# Mutating a nanobody against a Rothia kristinae lipoprotein

The target was an LppP/LprE family lipoprotein from Rothia kristinae.

Target sequence: MTAQQALESALPQVPQFDDGERWAWDASTADTGGFSDCAQLSWITVGIQGATGSSPYQILLFHRGEFIGPATERAYGFAPRVQRIDDAAIQVTYRWAGRGETTAGASRTAVSVFRWNELRGAADRAGELPPT

Starting nanobody, numbered sequentially rather than by an antibody scheme: QVQLVETGGGLVQPGGSLRLSCTASGFTISPNFMTWYRQAPGKQRELVAVIFPDDDFTNYTDSVRGRFTISRDNTKNMVYLQMNSLKPEDTAVYYCNVNDSESWGQGTQVTVSS

A model of the two together, with the target as the first chain:
Amino acid sequence: MTAQQALESALPQVPQFDDGERWAWDASTADTGGFSDCAQLSWITVGIQGATGSSPYQILLFHRGEFIGPATERAYGFAPRVQRIDDAAIQVTYRWAGRGETTAGASRTAVSVFRWNELRGAADRAGELPPT
Amino acid sequence: QVQLVETGGGLVQPGGSLRLSCTASGFTISPNFMTWYRQAPGKQRELVAVIFPDDDFTNYTDSVRGRFTISRDNTKNMVYLQMNSLKPEDTAVYYCNVNDSESWGQGTQVTVSS
Repeated sequence: MTAQQALESALPQVPQFDDGERWAWDASTADTGGFSDCAQLSWITVGIQGATGSSPYQILLFHRGEFIGPATERAYGFAPRVQRIDDAAIQVTYRWAGRGETTAGASRTAVSVFRWNELRGAADRAGELPPT
Repeated sequence: QVQLVETGGGLVQPGGSLRLSCTASGFTISPNFMTWYRQAPGKQRELVAVIFPDDDFTNYTDSVRGRFTISRDNTKNMVYLQMNSLKPEDTAVYYCNVNDSESWGQGTQVTVSS
């Protein structure tokens, strides 16, 4: 299974948040470099149409190529930094703008670790998420 | 009732070591992932270390990697944080947590001061 096939299969399953505005996930924004159809945990990062620096991104998680859901229930602004730890685990660094910060000056971070849990058949998340 | 009690904090000079302990009651730690967090005055709480069930896979925030070691003893229902080569920026209240729940103990203060 290619990363593009995995992305196209997963995107219809990802909730589109309509906070009074209509927007859709844009496959052309995707970063598929973290995808692996044989890794216990892999990922694809995707943004929205017409994105700005603070526009929402979502991380799509995969187990051995099968989509297991978005990393978080809600999407967060700014492109997250995702680093592979090993075959089953990734570290995600989210960025967010604190009170009084501009988009360009956003300096706050939240770090989460995701790990595939074989017993649950799902990813566990430890760490922080940006405030909402 | 889930309870987590952190002990082992104290005042230490830079370069020193401390071992923190987390005693869990009201649940069994072995099937759960366990974490250490810290919070310095005026800063957000941040993840320090995590240990996952099954194979005891561990991970650390970059600032402590190579200096801190998380471990657990399932028979004593305890989690530990061995802290070596301590620096002033490690000064914080340290908390343990289970499955990133909303239940927090009082934490244990670590102060690294020359």

All structures and outcomes here were computed predictions, not laboratory measurements.

## 1. F57N and N59Q

The first mutant combined F57N and N59Q in CDR2, and it appeared to impair modeled binding. In the starting nanobody, F57 lay against the target's I85, D86, A89 and R115, while N59 touched target I85 and V113 and hydrogen-bonded to Q91.

The mutant could not be placed reliably on the target. Trading a broad ring for a small amide may have cost packing, although either mutation could have been responsible. The starting design remained the baseline.

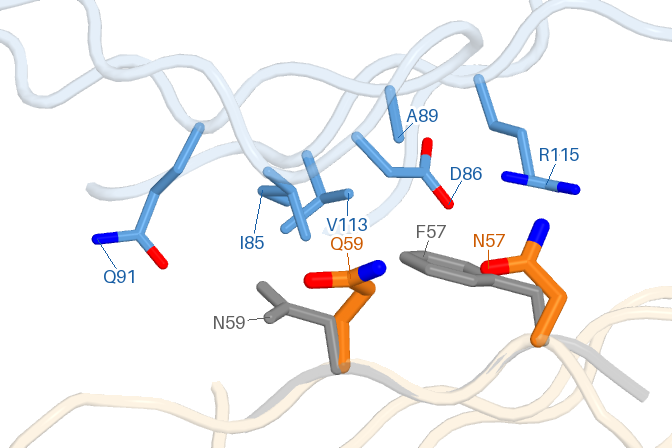
F57N and N59Q overlaid on the earlier pose, with old side chains in gray, new ones in orange, and target I85, D86, A89, Q91, V113 and R115 in blue. In every panel, a dashed line is a polar contact in that particular model; the text follows the consensus of the predictions, so the two can differ.

## 2. F52Y

Predicted binding after F52Y was weaker. The CDR2 phenylalanine had rested against target V113 and R115, and with tyrosine no convincing pose emerged. Tyrosine adds only a hydroxyl, so the site perhaps lacked room or a hydrogen-bond partner for it. F52 stayed.

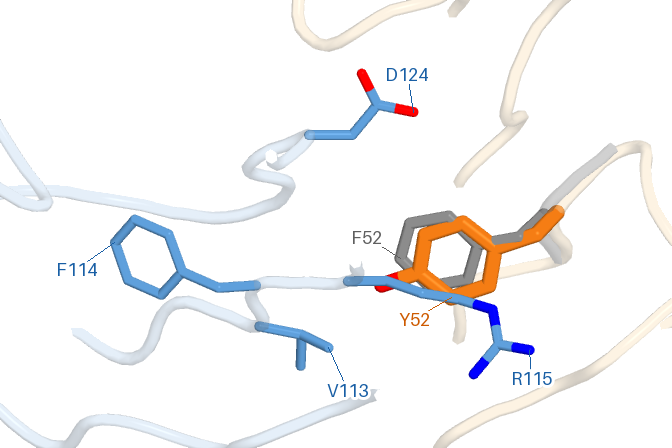
F52Y overlaid on the earlier pose, beside target V113, F114, R115 and D124.

## 3. P53K

The computed binding outlook for P53K was likely negative. This CDR2 proline had no consistent contact with the target, and the mutant's placement was uncertain, so contacts did not explain the result. Proline restricts the backbone and may have helped shape the loop. It was kept.

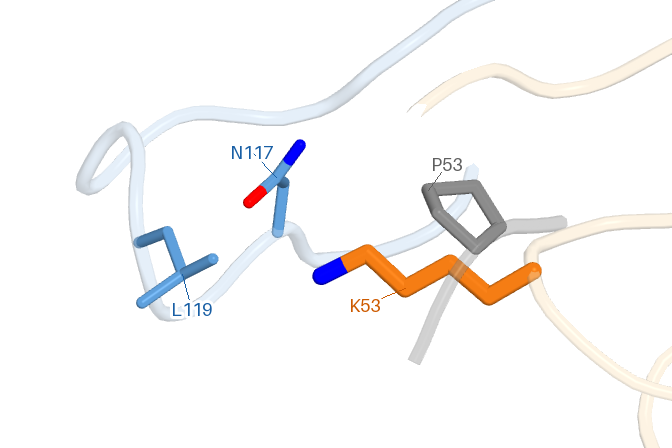
P53K near target N117 and L119.

## 4. D54L and D100Y

With D54L and D100Y, predicted binding worsened. D54 in CDR2 had touched target L119. D100 in CDR3 had formed a salt bridge with target R125, contacted A126 and hydrogen-bonded to the backbone of G127.

The mutant had no dependable pose and was dropped. Bulkier, uncharged side chains may have suited these sites poorly, but their effects could not be separated.

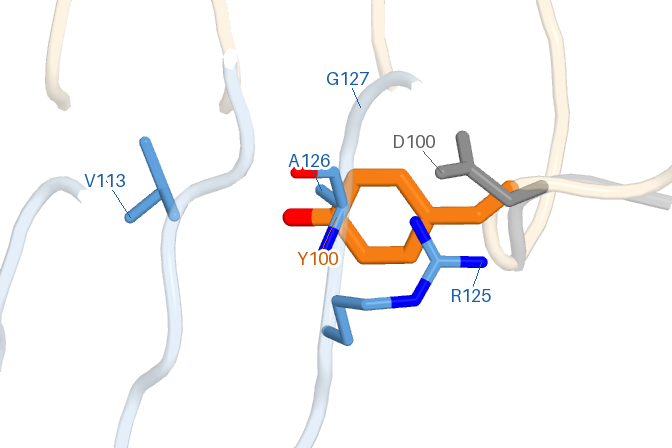
D100Y overlaid on the earlier pose, with target V113, R125, A126 and G127.

## 5. N59L

Modeled on its own, N59L appeared to impair binding. Leucine might seem a good match for the target's hydrophobic I85 and V113, but its side chain cannot reproduce asparagine's hydrogen bond to target Q91. With no trustworthy pose, it was unclear whether polarity or shape mattered more. The baseline was unchanged.

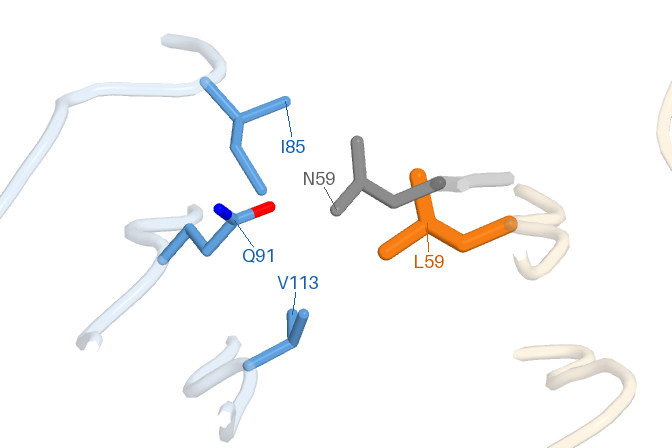
N59L beside target I85, Q91 and V113.

## 6. F33L

After F33L in CDR1, predicted binding was stronger. Phenylalanine had spanned target D124, R125 and A126, whereas leucine touched only A126. The hydrogen bond from binder N59 to target Q91 also disappeared, so it was apparently dispensable here.

These losses did not explain the gain, though a smaller side chain may have fitted more comfortably against this target strand. The F33L mutant became the baseline.

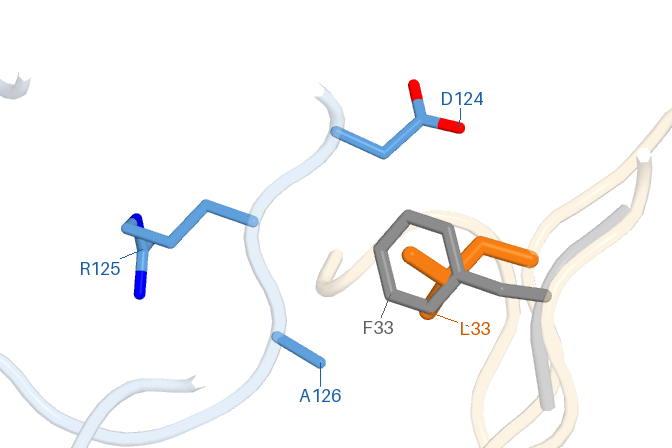
F33L with target D124, R125 and A126.

## 7. D54E and D55L

For D54E with D55L, the predicted binding outlook was strongly negative. In the baseline, binder D54 touched target N117 and hydrogen-bonded to the backbone of E118, while binder D55 formed a salt bridge with target R115.

The mutant found no reliable pose and was discarded. Glutamate preserved the charge at 54 but leucine removed it at 55, making loss of the salt bridge a plausible, unproven cause.

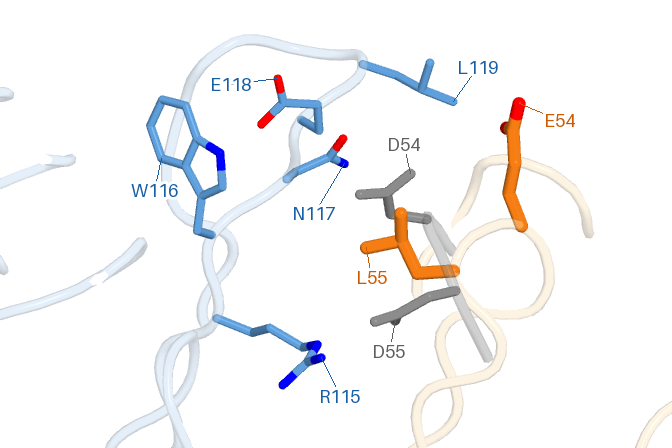
D54E and D55L overlaid on the earlier pose, near target R115, W116, N117, E118 and L119.

## 8. V50F and D55F

Computed binding worsened sharply with V50F and D55F in CDR2. Binder V50 had sat against target A126, where a phenyl ring may have been too large, and D55F again removed the charge that paired with target R115. Either could have accounted for the mutant's uncertain placement. Neither was carried forward.

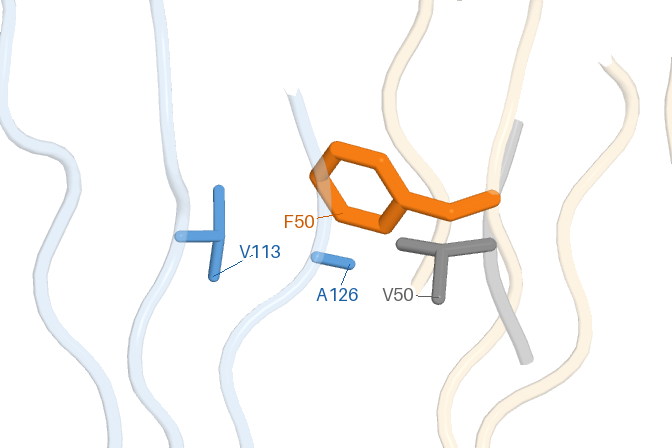
V50F beside target V113 and A126.

## 9. I29V and L33F

This mutant paired I29V with the reversion L33F, and it appeared to weaken modeled binding. Neither isoleucine nor valine at binder position 29 made lasting contact. F33 again reached target D124, R125 and A126, binder N59 regained target Q91 and V113, and binder Q44 regained target W96.

Restoring contacts therefore did not help, consistent with a preference for something smaller at 33. The baseline kept I29 and L33.

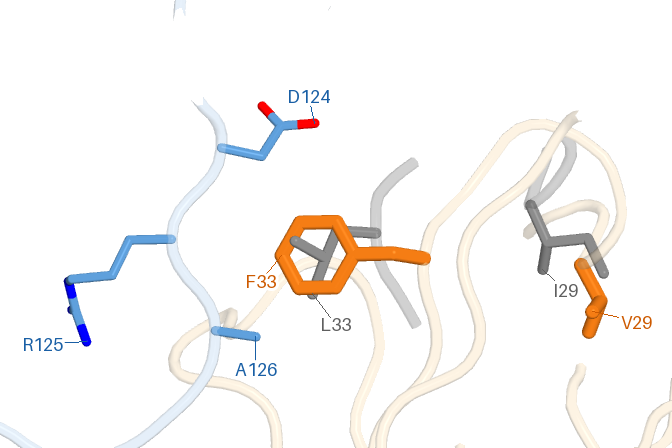
I29V and L33F, with target D124, R125 and A126.

## 10. D56S and F57L

Binding after D56S and F57L was predicted to be much weaker. Binder D56 had no stable target contact, but F57 lay against target I85, A89 and R115. The mutant could not be positioned with confidence and was set aside.

Leucine may have been a poor substitute for the flat ring, although an effect of D56S on the loop could not be excluded.

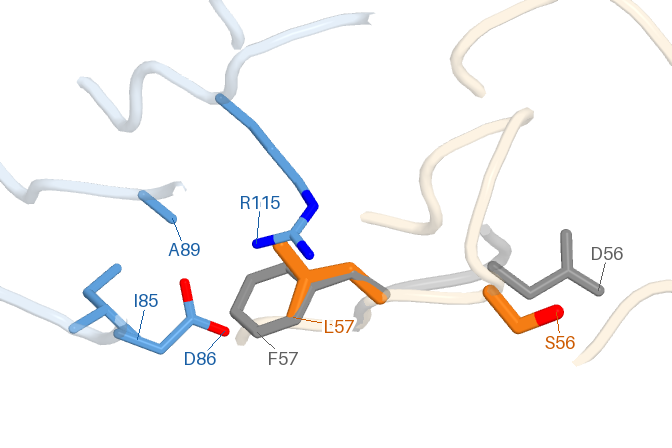
D56S and F57L overlaid on the earlier pose, with target I85, D86, A89 and R115.

## 11. L33F and P53D

The modeled binding outlook for L33F with P53D was likely negative. F33 recovered target D124 and R125, and binder N59 recovered target I85, Q91 and V113. However, P53 had grazed target N117 and D124, whereas D53 made no consistent contact, and binder F52 lost touch with target D124.

The bulk at 33, or a new negative charge near that target aspartate, may have been unfavorable. The baseline stood.

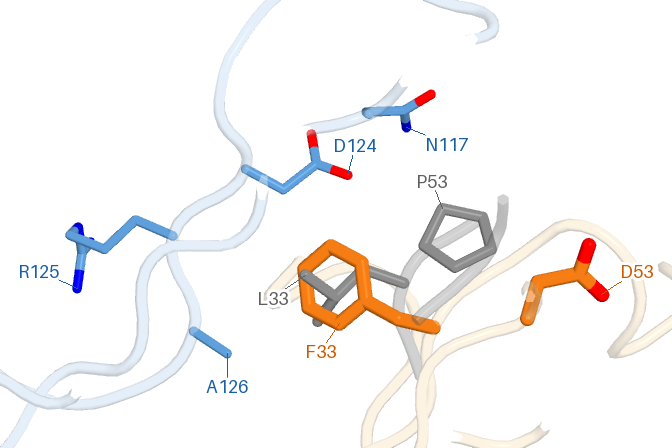
L33F and P53D near target N117, D124, R125 and A126.

## 12. N32S and D100N

Predicted binding improved greatly with N32S and D100N. Binder position 32 had no persistent target contact before or after. D100's salt bridge to target R125 and hydrogen bond to the G127 backbone gave way to a hydrogen bond from N100 to the R125 backbone. Binder P53 also settled against target D124.

Unlike aspartate, asparagine's side chain can donate a hydrogen bond, which may have suited this strand's backbone. N32S could also have contributed by shaping CDR1, and both mutations entered the baseline.

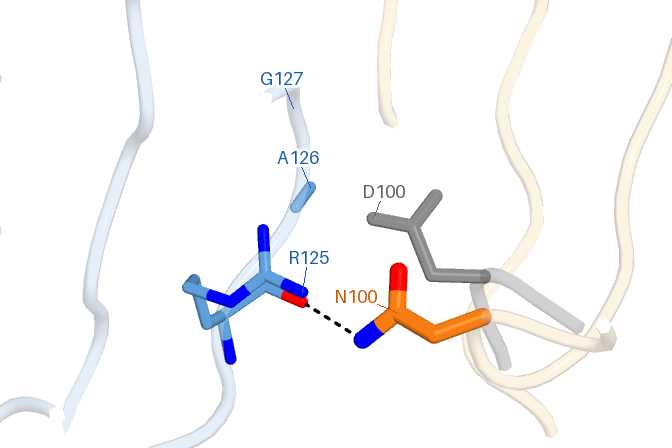
D100N with target R125, A126 and G127.

## 13. L33S and T35A

Modeled together, L33S and T35A in CDR1 appeared to enhance binding. S33 kept leucine's contact with target A126 and added a hydrogen bond to the R125 backbone. Binder T35 had only brushed A126, and A35 made no regular contact.

Elsewhere, binder L47, V50 and F52 gained contacts with target V111, V113 and R125, respectively, while binder D54 and N100 lost their hydrogen bonds to the target backbone. The smaller side chains may jointly have let their neighbors fit more closely. This mutant became the baseline.

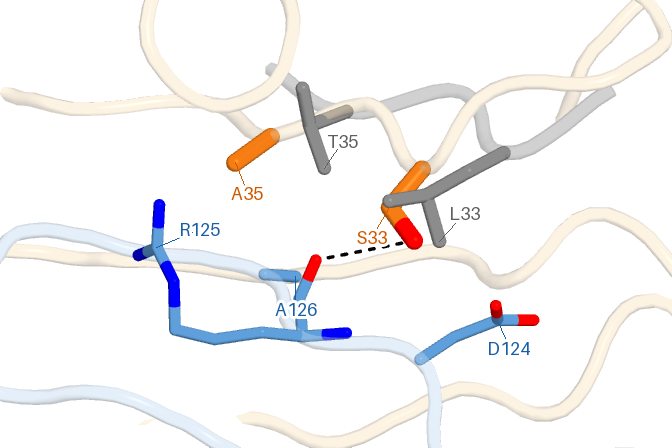
L33S and T35A beside target D124, R125 and A126.

## 14. S33T and F52S

After S33T and F52S, computed binding was far weaker. F52 had contacted target V113, R115, D124, R125 and A126, but serine merely skimmed R115. T33 touched and hydrogen-bonded to target D124, leaving R125 and A126.

The pose shifted: binder L47 moved from target V111 to V113, binder V50 lost V113, and binder Q44 lost its hydrogen bond to the target's T109 backbone. Removing the ring probably took away an anchor, though S33T may have contributed. Both mutations were rejected.

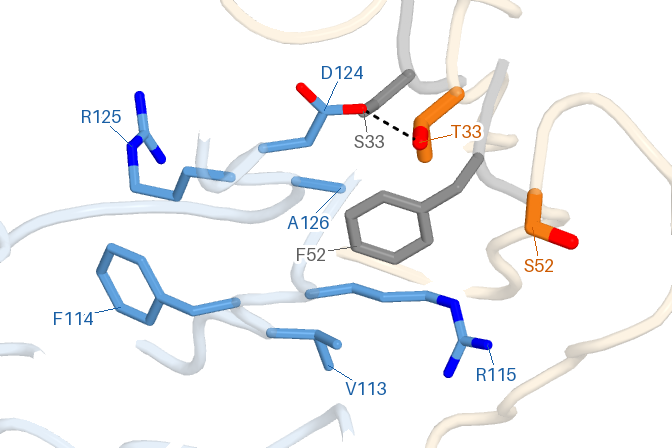
S33T and F52S with target V113, F114, R115, D124, R125 and A126.

## 15. S33Y and F52S

The predicted binding outlook for S33Y with F52S was strongly negative. No credible pose emerged. The mutant again lacked the F52 ring, and tyrosine may have crowded the spot where S33 had met target R125 and A126. The baseline was retained.

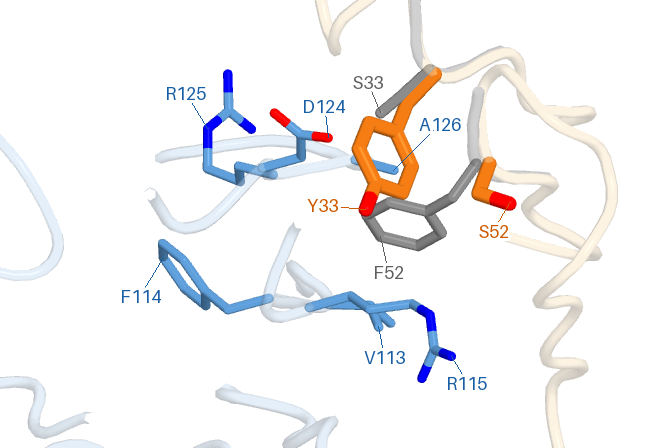
S33Y and F52S overlaid on the earlier pose, with target V113, F114, R115, D124, R125 and A126.

## What the predictions favored

The best design was mutant 13, carrying N32S, F33S, T35A and D100N relative to the start. Its predicted binding was far better than the starting nanobody's, and its interface was modeled with confidence.

Final sequence: QVQLVETGGGLVQPGGSLRLSCTASGFTISPSSMAWYRQAPGKQRELVAVIFPDDDFTNYTDSVRGRFTISRDNTKNMVYLQMNSLKPEDTAVYYCNVNNSESWGQGTQVTVSS

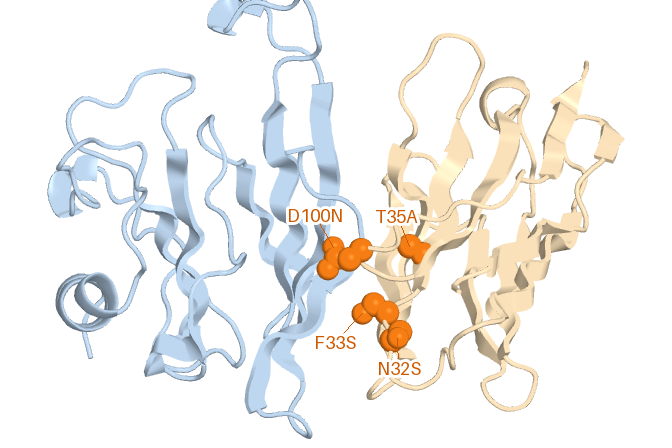
The final complex, with the target in pale blue, the binder in pale orange and side chains that differ from the start as orange spheres.

Along the target strand from D124 to A126, the predictions favored small or neutral polar side chains. In the final model, binder S33 and N99 hydrogen-bonded to the backbone of target R125, and both N99 and N100 bonded to its side chain.

In CDR2, they favored phenylalanine at 52, spanning the target strands that carry V113 and A126, and at 57, against target A89 and R115. Around these rings, acidic D55 paired with target R115, compact V50 met target V113 and A126, and N59 touched target I85. The framework, never mutated, extended the interface: Y37 and L47 met target G127, Q44 bonded to the target's T109 backbone, and R45 formed a salt bridge with target E128.

Among single mutations, the predictions argued against F52Y, P53K, N59L and keeping phenylalanine at 33. Paired mutations suggested also avoiding large rings at 50 or 100, loss of the charge at 55, and removal of either CDR2 phenylalanine. Overall, the favored binder kept its aromatic and acidic CDR2 contacts and offered target R125 compact, uncharged hydrogen-bond partners.